The target is a nonstructural protein from unclassified Microviridae.

Target sequence: MVLHGYSVFDRKALVYHAPWFAVSDGAAARSFADLATDPNTSVGRHPGDYVLFLVADWDDTAGVVVPIHPALHVVDALSLVPQRQPDFFSGTDDLTRAATNRNGKEVI

Starting binder sequence: SEEEEAAAKREREREAAEELLEELDELIEEAENHPQLQELLKLQKELAEVYIEKVEEDKLSAESLAFFIEIVRSDVEEVKEAIENQ

Structure prediction before any mutation:
């Protein structure tokens, strides 16, 4: 079985928090999303300040943690937060394909 | 004071981590027929034990331990559901 070690990085404090293990980047990102959507955590209150990194592998033959340096970027916490409550210009029209196409696809 | 509040936060997170360790011990035994899940739980338990010691030694912040606890509790709930559905 392959496990990987992940860490939450605080880009303002320049600190990597204590790591945990998961079977995949997707599983780690789901757990990170739980922090990012929990208003009782700094990640939930300030998702723009936090990043998920892959920092280690678990060697299941030797039973040791093998560090990954430099750490590999996985996902920003901000990318995992549902869109905030829309205001008038950020409502469903901004989220629809029409708003995206009218701004980004007129050139095509 | 800030010093007293910081000490109280460390103690609350240490207690929460010890509760998590008890939950992990139970789930590790329940995961006997799920070796991939059991290995993950054993690794998370060993980390929890190390992190509790480091917080007590003032070598790890209470905030780092709090993130770890919440992340692992989310994983524990997913593992419990996986075991119950088999």
């Amino acid at each position: 079985m392959v496990l990987h070690g992940y860490s939450v990085f605080d880009r303002k404090a320049l600190v990597y928090h204590a790591p945990w293990f998961a079977v995949s980047d997707g599983a780690a990102a789901r757990s990170f999303a739980d922090l990012a959507t929990d208003p009782n955590t700094s990640v939930g209150r300030h998702p723009g300040d936090y990043v998920l990194f892959l920092v280690a592998d678990w060697d299941d033959t030797a039973g040791v943690v093998v560090p990954i340096h430099p750490a590999l970027h996985v996902v920003d916490a901000l990318s995992l937060v549902p869109q905030r409550q829309p205001d008038f210009f950020s409502g469903t029209d901004d989220l629809t394909r029409a708003a995206t196409n009218r701004n980004g696809k007129e050139v095509i | 004071s800030e010093e007293e509040e910081a000490a109280a936060k460390r103690e609350r997170e240490r207690e929460a981590a010890e509760e998590l360790l008890e939950e992990l011990d139970e789930l590790i035994e329940e995961a006997e027929n799920h070796p991939q899940l059991q290995e993950l739980l054993k690794l998370q338990k060993e980390l929890a034990e190390v992190y509790i010691e480091k917080v007590e030694e003032d070598k790890l912040s209470a905030e780092s331990l709090a993130f770890f606890i919440e992340i692992v509790r989310s994983d524990v709930e997913e593992v419990k559901e996986a075991i119950e559905n088999q």

All structures and binding effects described here come from computed predictions, and none has been measured.

What does F68D+E70I do to the starting binder, whose F68 rests on target W20 and whose E70 touches target L35 and the similarly charged D38? The pair is predicted to be severely damaging, and no reliable bound arrangement emerges. Placing a charge against tryptophan may outweigh any relief from repulsion, though the two effects cannot be separated.

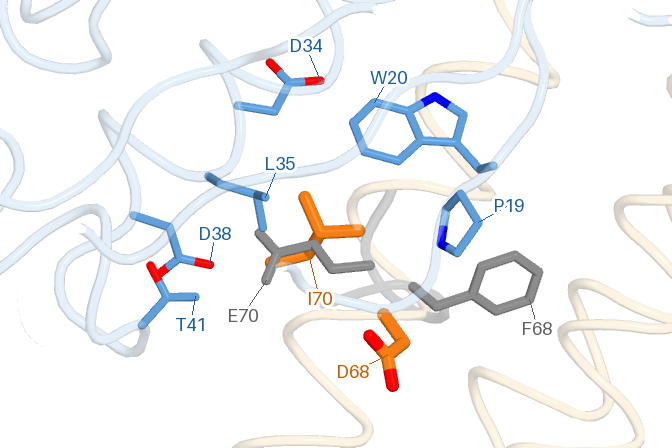
F68D+E70I near target W20, L35 and D38, with old side chains gray, new ones orange and target residues blue. Each close-up shows one of several predicted models, with close polar atoms joined by dashes; some don't hold up in repeat predictions, and the text doesn't count them.

In helix 2 of the starting binder, L43 contacts target F21 and W58, L47 contacts F21, and Y51 lies against target A18 while hydrogen-bonding to the P19 backbone. How does L43Y+L47I+Y51A fare? It comes out far behind in the prediction, with no dependable placement. Reshaping the leucines while deleting the tyrosine's hydrogen bond probably disturbs too much of this face.

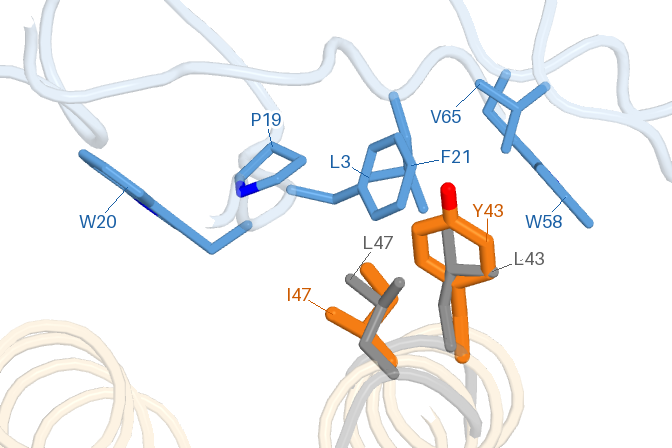
L43Y and L47I overlaid on the earlier pose, near target F21 and W58.

What follows from L60F+I71S, given that the binder's loop residue L60 touches target A18 and its I71 sits among target W20, S31 and L35? Predicted binding diminishes sharply, and the complex is left uncertain. A small polar serine would plausibly leave that largely nonpolar patch unfilled, although the loop substitution may contribute.

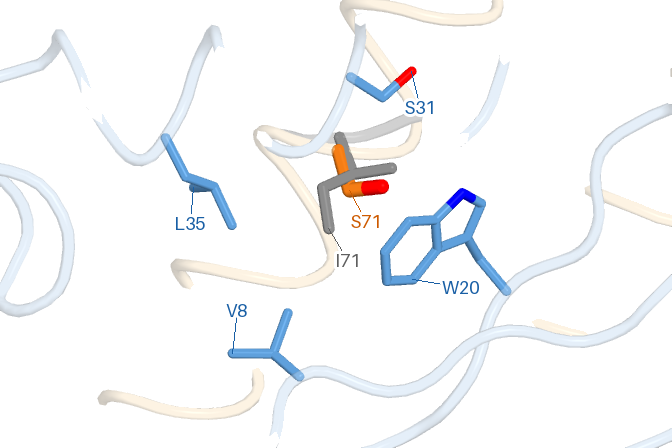
I71S overlaid on the earlier pose, near target W20, S31 and L35.

Still in the starting binder, Q44 hydrogen-bonds to the backbone of target F21, and E70 lies by target L35 and D38. What if Q44N+E70D shortens both? This step is predicted to be highly advantageous and becomes the current lead. N44 keeps the hydrogen bond and also nestles against F21, while D70 retains L35 without the close approach to D38. Binder L40 and F68 reach target A22 and P19, though hydrogen bonds from binder E63 and D75 disappear. A closer fit and less repulsion are both plausible causes.

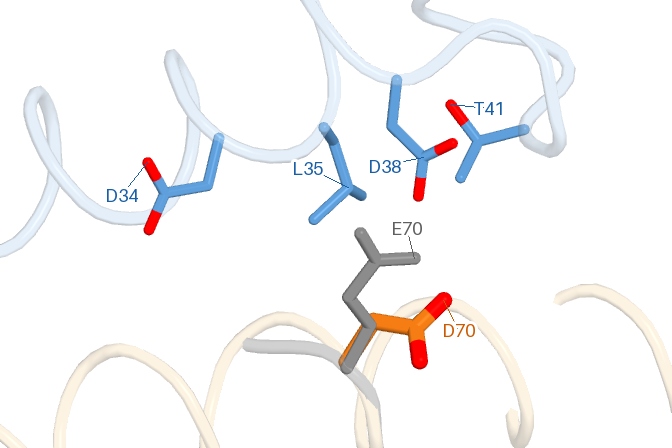
E70D beside target D34, L35, D38 and T41.

The current lead's F68 lies against target P19 and W20. How does F68I alone compare? It falls far behind in the prediction, and the binder finds no convincing position. Isoleucine is still hydrophobic, but its short, branched shape may cover W20 poorly.

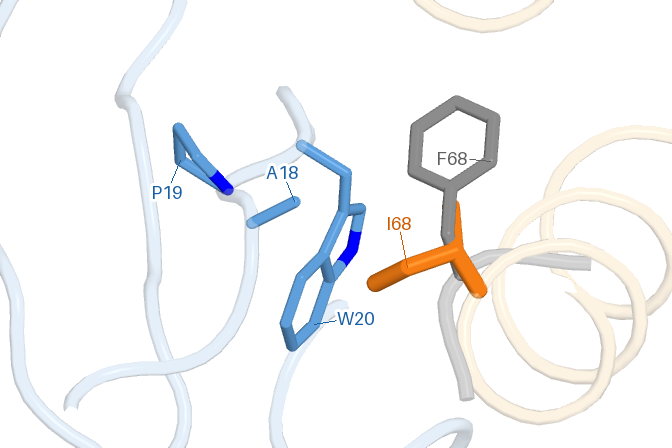
F68I near target A18, P19 and W20.

What is the effect of N44W, where the binder's asparagine both touches target F21 and bonds to its backbone? The substitution is predicted to be very damaging, leaving no trustworthy complex. Tryptophan lacks the side-chain amide and is probably too bulky for such a close approach.

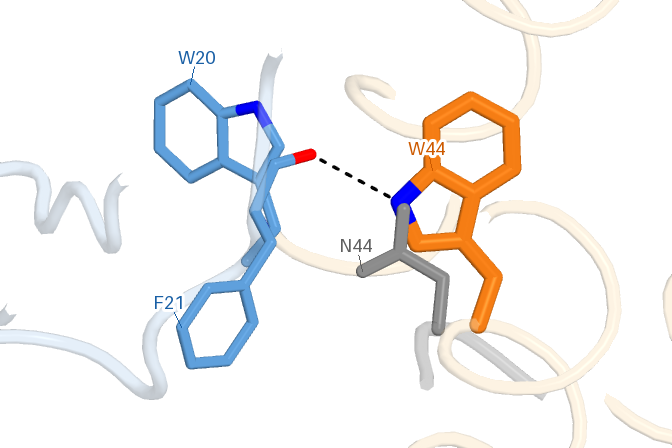
N44W near target W20 and F21.

Binder D75 only grazes target F21, A27 and S31. What does D75Q change? It is predicted to boost binding and becomes the current lead. Q75 hydrogen-bonds to the F21 backbone, probably because glutamine reaches farther and can donate a hydrogen, which charged aspartate cannot. Binder V72 and E78 lose packing against target W20 and R30, respectively.

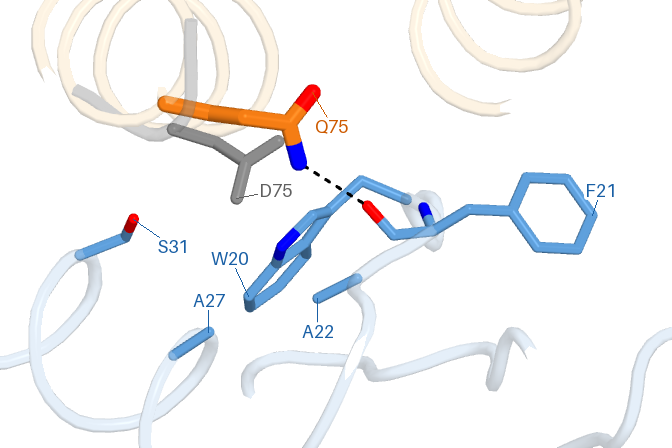
D75Q near target W20, F21, A27 and S31.

How does S64V+F67M perform, when binder S64 hydrogen-bonds to target H17 and binder F67 touches target H17, S42, V43 and Y50? The pair comes out behind in the prediction. M67 keeps most of the ring's partners and adds target V8, but V64 shifts to target A18. Losing the serine's bond to H17 is a likely cost.

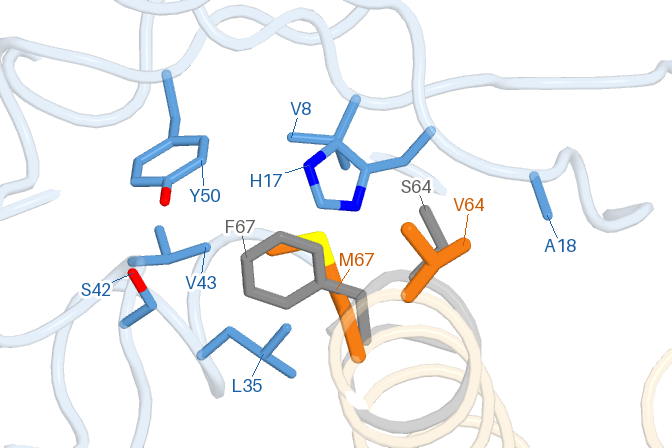
S64V+F67M near target V8, H17, A18, V43 and Y50.

Binder Q36 touches target M1, and binder E63 rests on target H17 near the negative D10. What comes of Q36W+E63K? The step is predicted to be tolerated, with no clear gain, and is not kept. W36 still touches M1, while K63 forms a salt bridge with D10 and a hydrogen bond to target Y50. These attractive contacts do not explain the flat result.

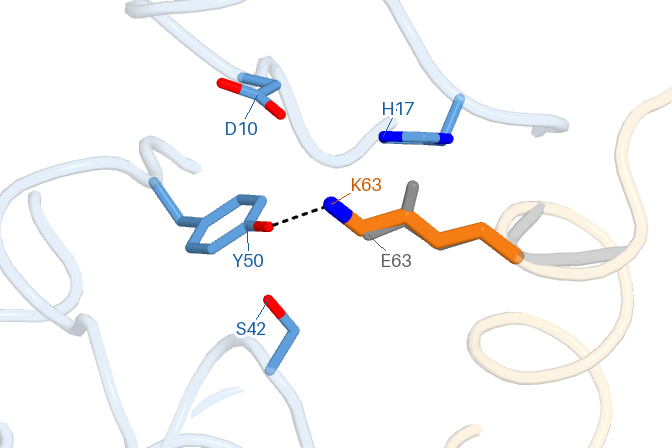
E63K near target D10, H17, S42 and Y50.

What happens with L43N+N44S, at the binder leucine that meets target F21 and W58 and the asparagine bonded to the F21 backbone? Binding is predicted to diminish greatly. N43 touches target L3 and F21 but leaves W58, S44 makes no lasting contact, and binder E39 loses its bond to W58. Serine may be too short to reach the backbone, and asparagine may suit the nonpolar surroundings of position 43 poorly.

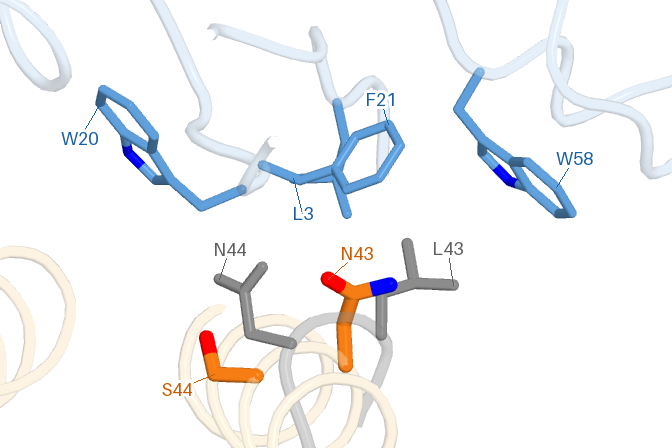
L43N+N44S near target L3, F21 and W58.

Binder E39 touches target L3 and hydrogen-bonds to W58, while binder F68 covers target W20. Where does E39D+F68M land? Far behind the current lead, the prediction says. D39 has no stable partner, and M68 merely brushes target P19. Weakening both helices' hold at once is a plausible explanation.

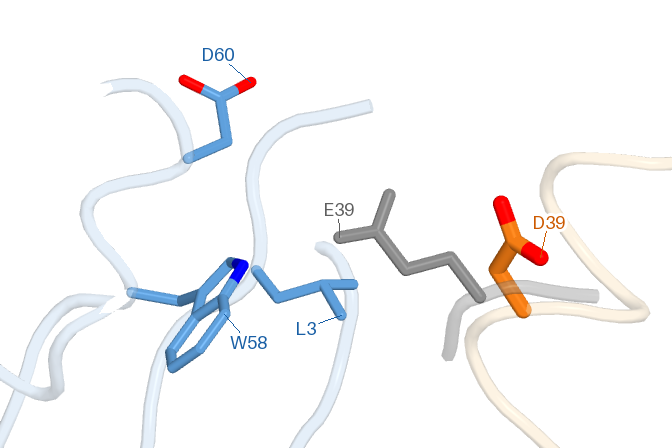
E39D near target L3, W58 and D60.

Consider binder Q36 on target M1, Y51 on target A18 and P19, and F67 on target H17, S42, V43 and Y50. What does Q36G+Y51H+F67I do? Predicted binding is about unchanged, so the current lead stays. G36 nearly loses M1, H51 preserves the hydrogen bond to the P19 backbone, and I67 settles on target V8 and H17. Histidine apparently can fill the tyrosine's role, and position 67 need not be aromatic.

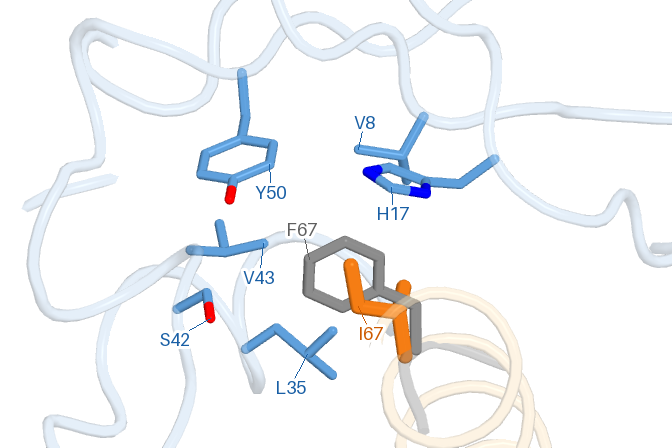
F67I near target V8, H17, V43 and Y50.

What about F67L+Q75R, which replaces that same binder phenylalanine and the glutamine bonded to target F21? The combination is predicted to be strongly damaging. L67 touches only target H17, and R75 gives up the backbone bond and sits near the positive target R30. Repulsion and sparser packing probably both contribute.

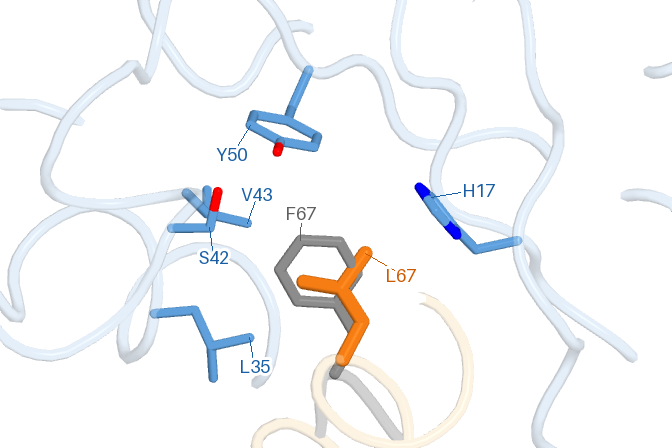
F67L near target H17, L35, V43 and Y50.

Binder F68 and I71 both contact target W20, and I71 also meets L35. How does F68M+I71L turn out? It is predicted to be tolerated, roughly matching the current lead without replacing it. This time M68 stays on W20, while L71 retains its partners and adds target S31. Methionine can thus serve here, suggesting that its earlier poor showing depended on the accompanying substitution.

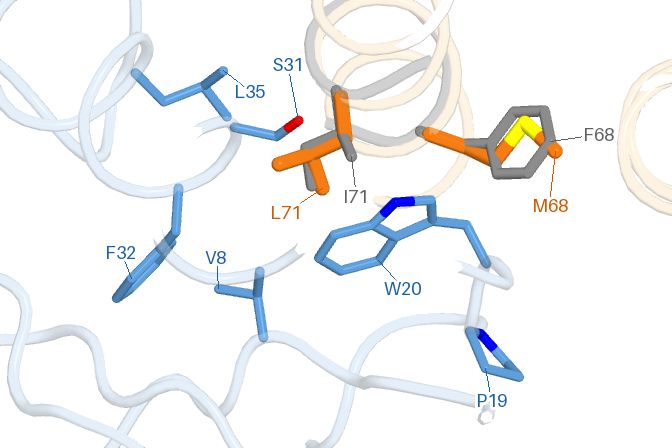
F68M+I71L near target W20, S31 and L35.

What results from Q36K+E39Q+F67I, where binder Q36 touches target M1, E39 engages target L3 and W58, and F67 spans target H17, S42, V43 and Y50? The step comes out ahead in the prediction and becomes the current lead. K36 moves to target V23, Q39 only skims L3, W58 and D60, and I67 contacts target V8 and H17. Binder I71 gains target S31. Less negative charge near target D60 may help, but no single substitution can be credited.

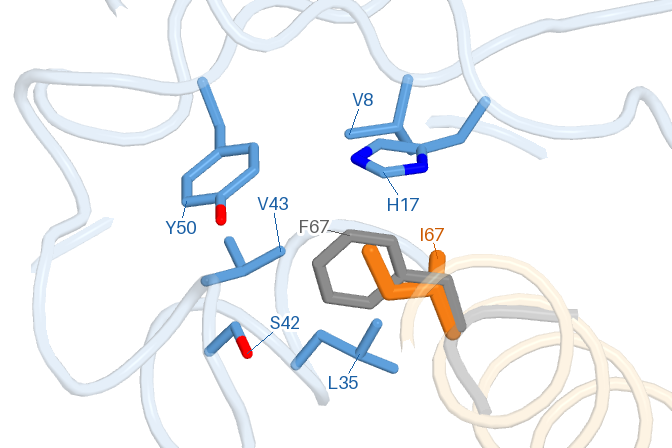
F67I near target V8, H17, L35 and Y50.

Binder I71 fits against target W20, S31 and L35, and binder E78 forms a salt bridge with target R30. What is expected of I71R+E78R? A steep drop in binding is predicted, with no credible docked structure. One arginine would put charge into a nonpolar patch, and the other would likely repel R30.

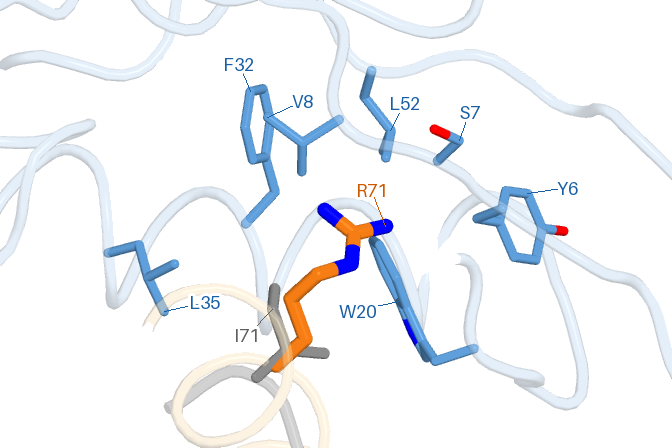
I71R overlaid on the earlier pose, near target W20, F32 and L35.

How does K36Q+Q39E+L43A compare, with binder K36 on target V23, Q39 scarcely engaged, and L43 on target F21 and W58? It draws about level in the prediction and is not carried forward. Q36 returns to target M1, and E39 touches M1 near the negative target D60. A43 keeps only F21, while binder L47 gains target W20. Position 43 apparently can be small and nonpolar, at least in this combination.

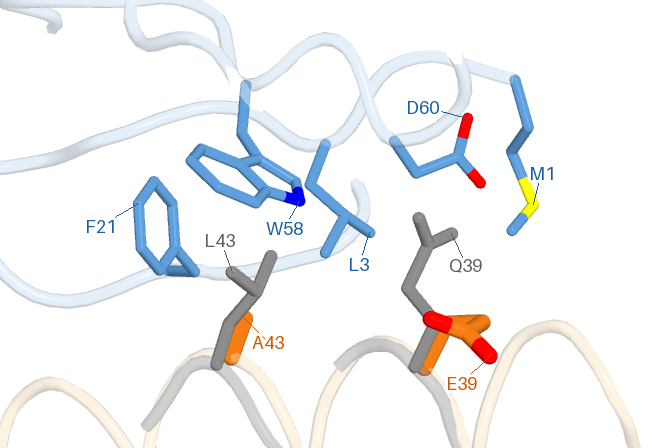
Q39E and L43A near target M1, F21, W58 and D60.

Binder S64 hydrogen-bonds to target H17, and binder I71 meets target W20, S31 and L35. What does lengthening both with S64Q+I71M do? It is predicted to diminish binding substantially. M71 adds target F32, but Q64 touches H17 without bonding to it, and binder L60 and E63 lose target A18 and H17, respectively. As with valine at 64, the missing hydrogen bond may be responsible, though neither substitution was tried alone.

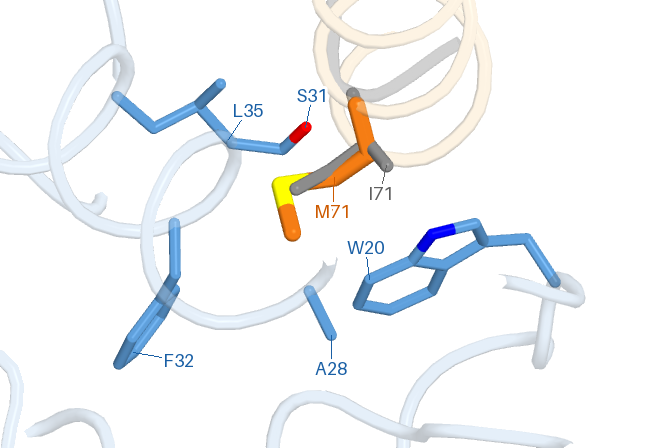
I71M near target W20, S31, F32 and L35.

What is the outcome of L40E+Y51L, given that binder L40 covers target L3, F21 and A22, and binder Y51 touches target A18 and bonds to the P19 backbone? The pair comes out far behind in the prediction. E40 gains a hydrogen bond to the target V23 backbone but leaves F21, and L51 keeps only A18. The new bond probably cannot offset the lost hydrophobic cover and the lost link to P19.

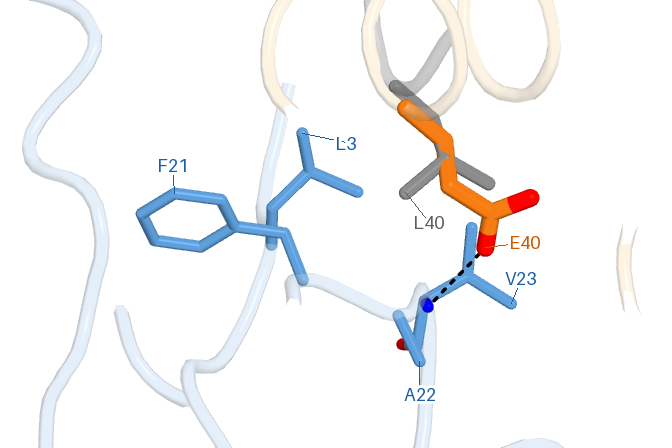
L40E near target L3, F21, A22 and V23.

The best design overall carries Q36K+E39Q+Q44N+F67I+E70D+D75Q and comes out far ahead of the starting binder in the prediction, with a confidently modelled interface.

Final binder sequence: SEEEEAAAKREREREAAEELLEELDELIEEAENHPKLQQLLKLNKELAEVYIEKVEEDKLSAESLAIFIDIVRSQVEEVKEAIENQ

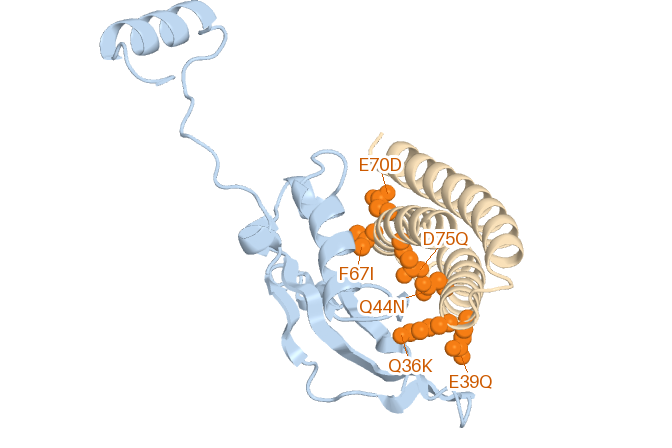
The final complex, with the target pale blue, the binder pale orange and side chains that differ from the start as orange spheres.

The predictions favor a binder that covers target W20 and F21 with nonpolar side chains and hydrogen-bonds to the nearby backbone. Binder L40, L43 and L47 surround F21, with alanine tolerated at 43 in one combination. F68 and I71 cover W20, where methionine and leucine together also serve, and isoleucine at 67 suits target V8 and H17. The favored polar residues are asparagine at 44 and glutamine at 75 for the F21 backbone, tyrosine or histidine at 51 for the P19 backbone, and serine at 64 for H17. Aspartate at 70 avoids a close approach to target D38, and glutamate at 78 pairs with target R30, while position 36 accepts varied side chains.

The clearest things to avoid are tryptophan at binder position 44 and isoleucine at 68, each predicted to be very damaging alone. Combined steps also argue against charged or polar residues at 40, 68 and 71, arginine near target R30, and giving up the hydrogen bonds from positions 44, 51 and 64.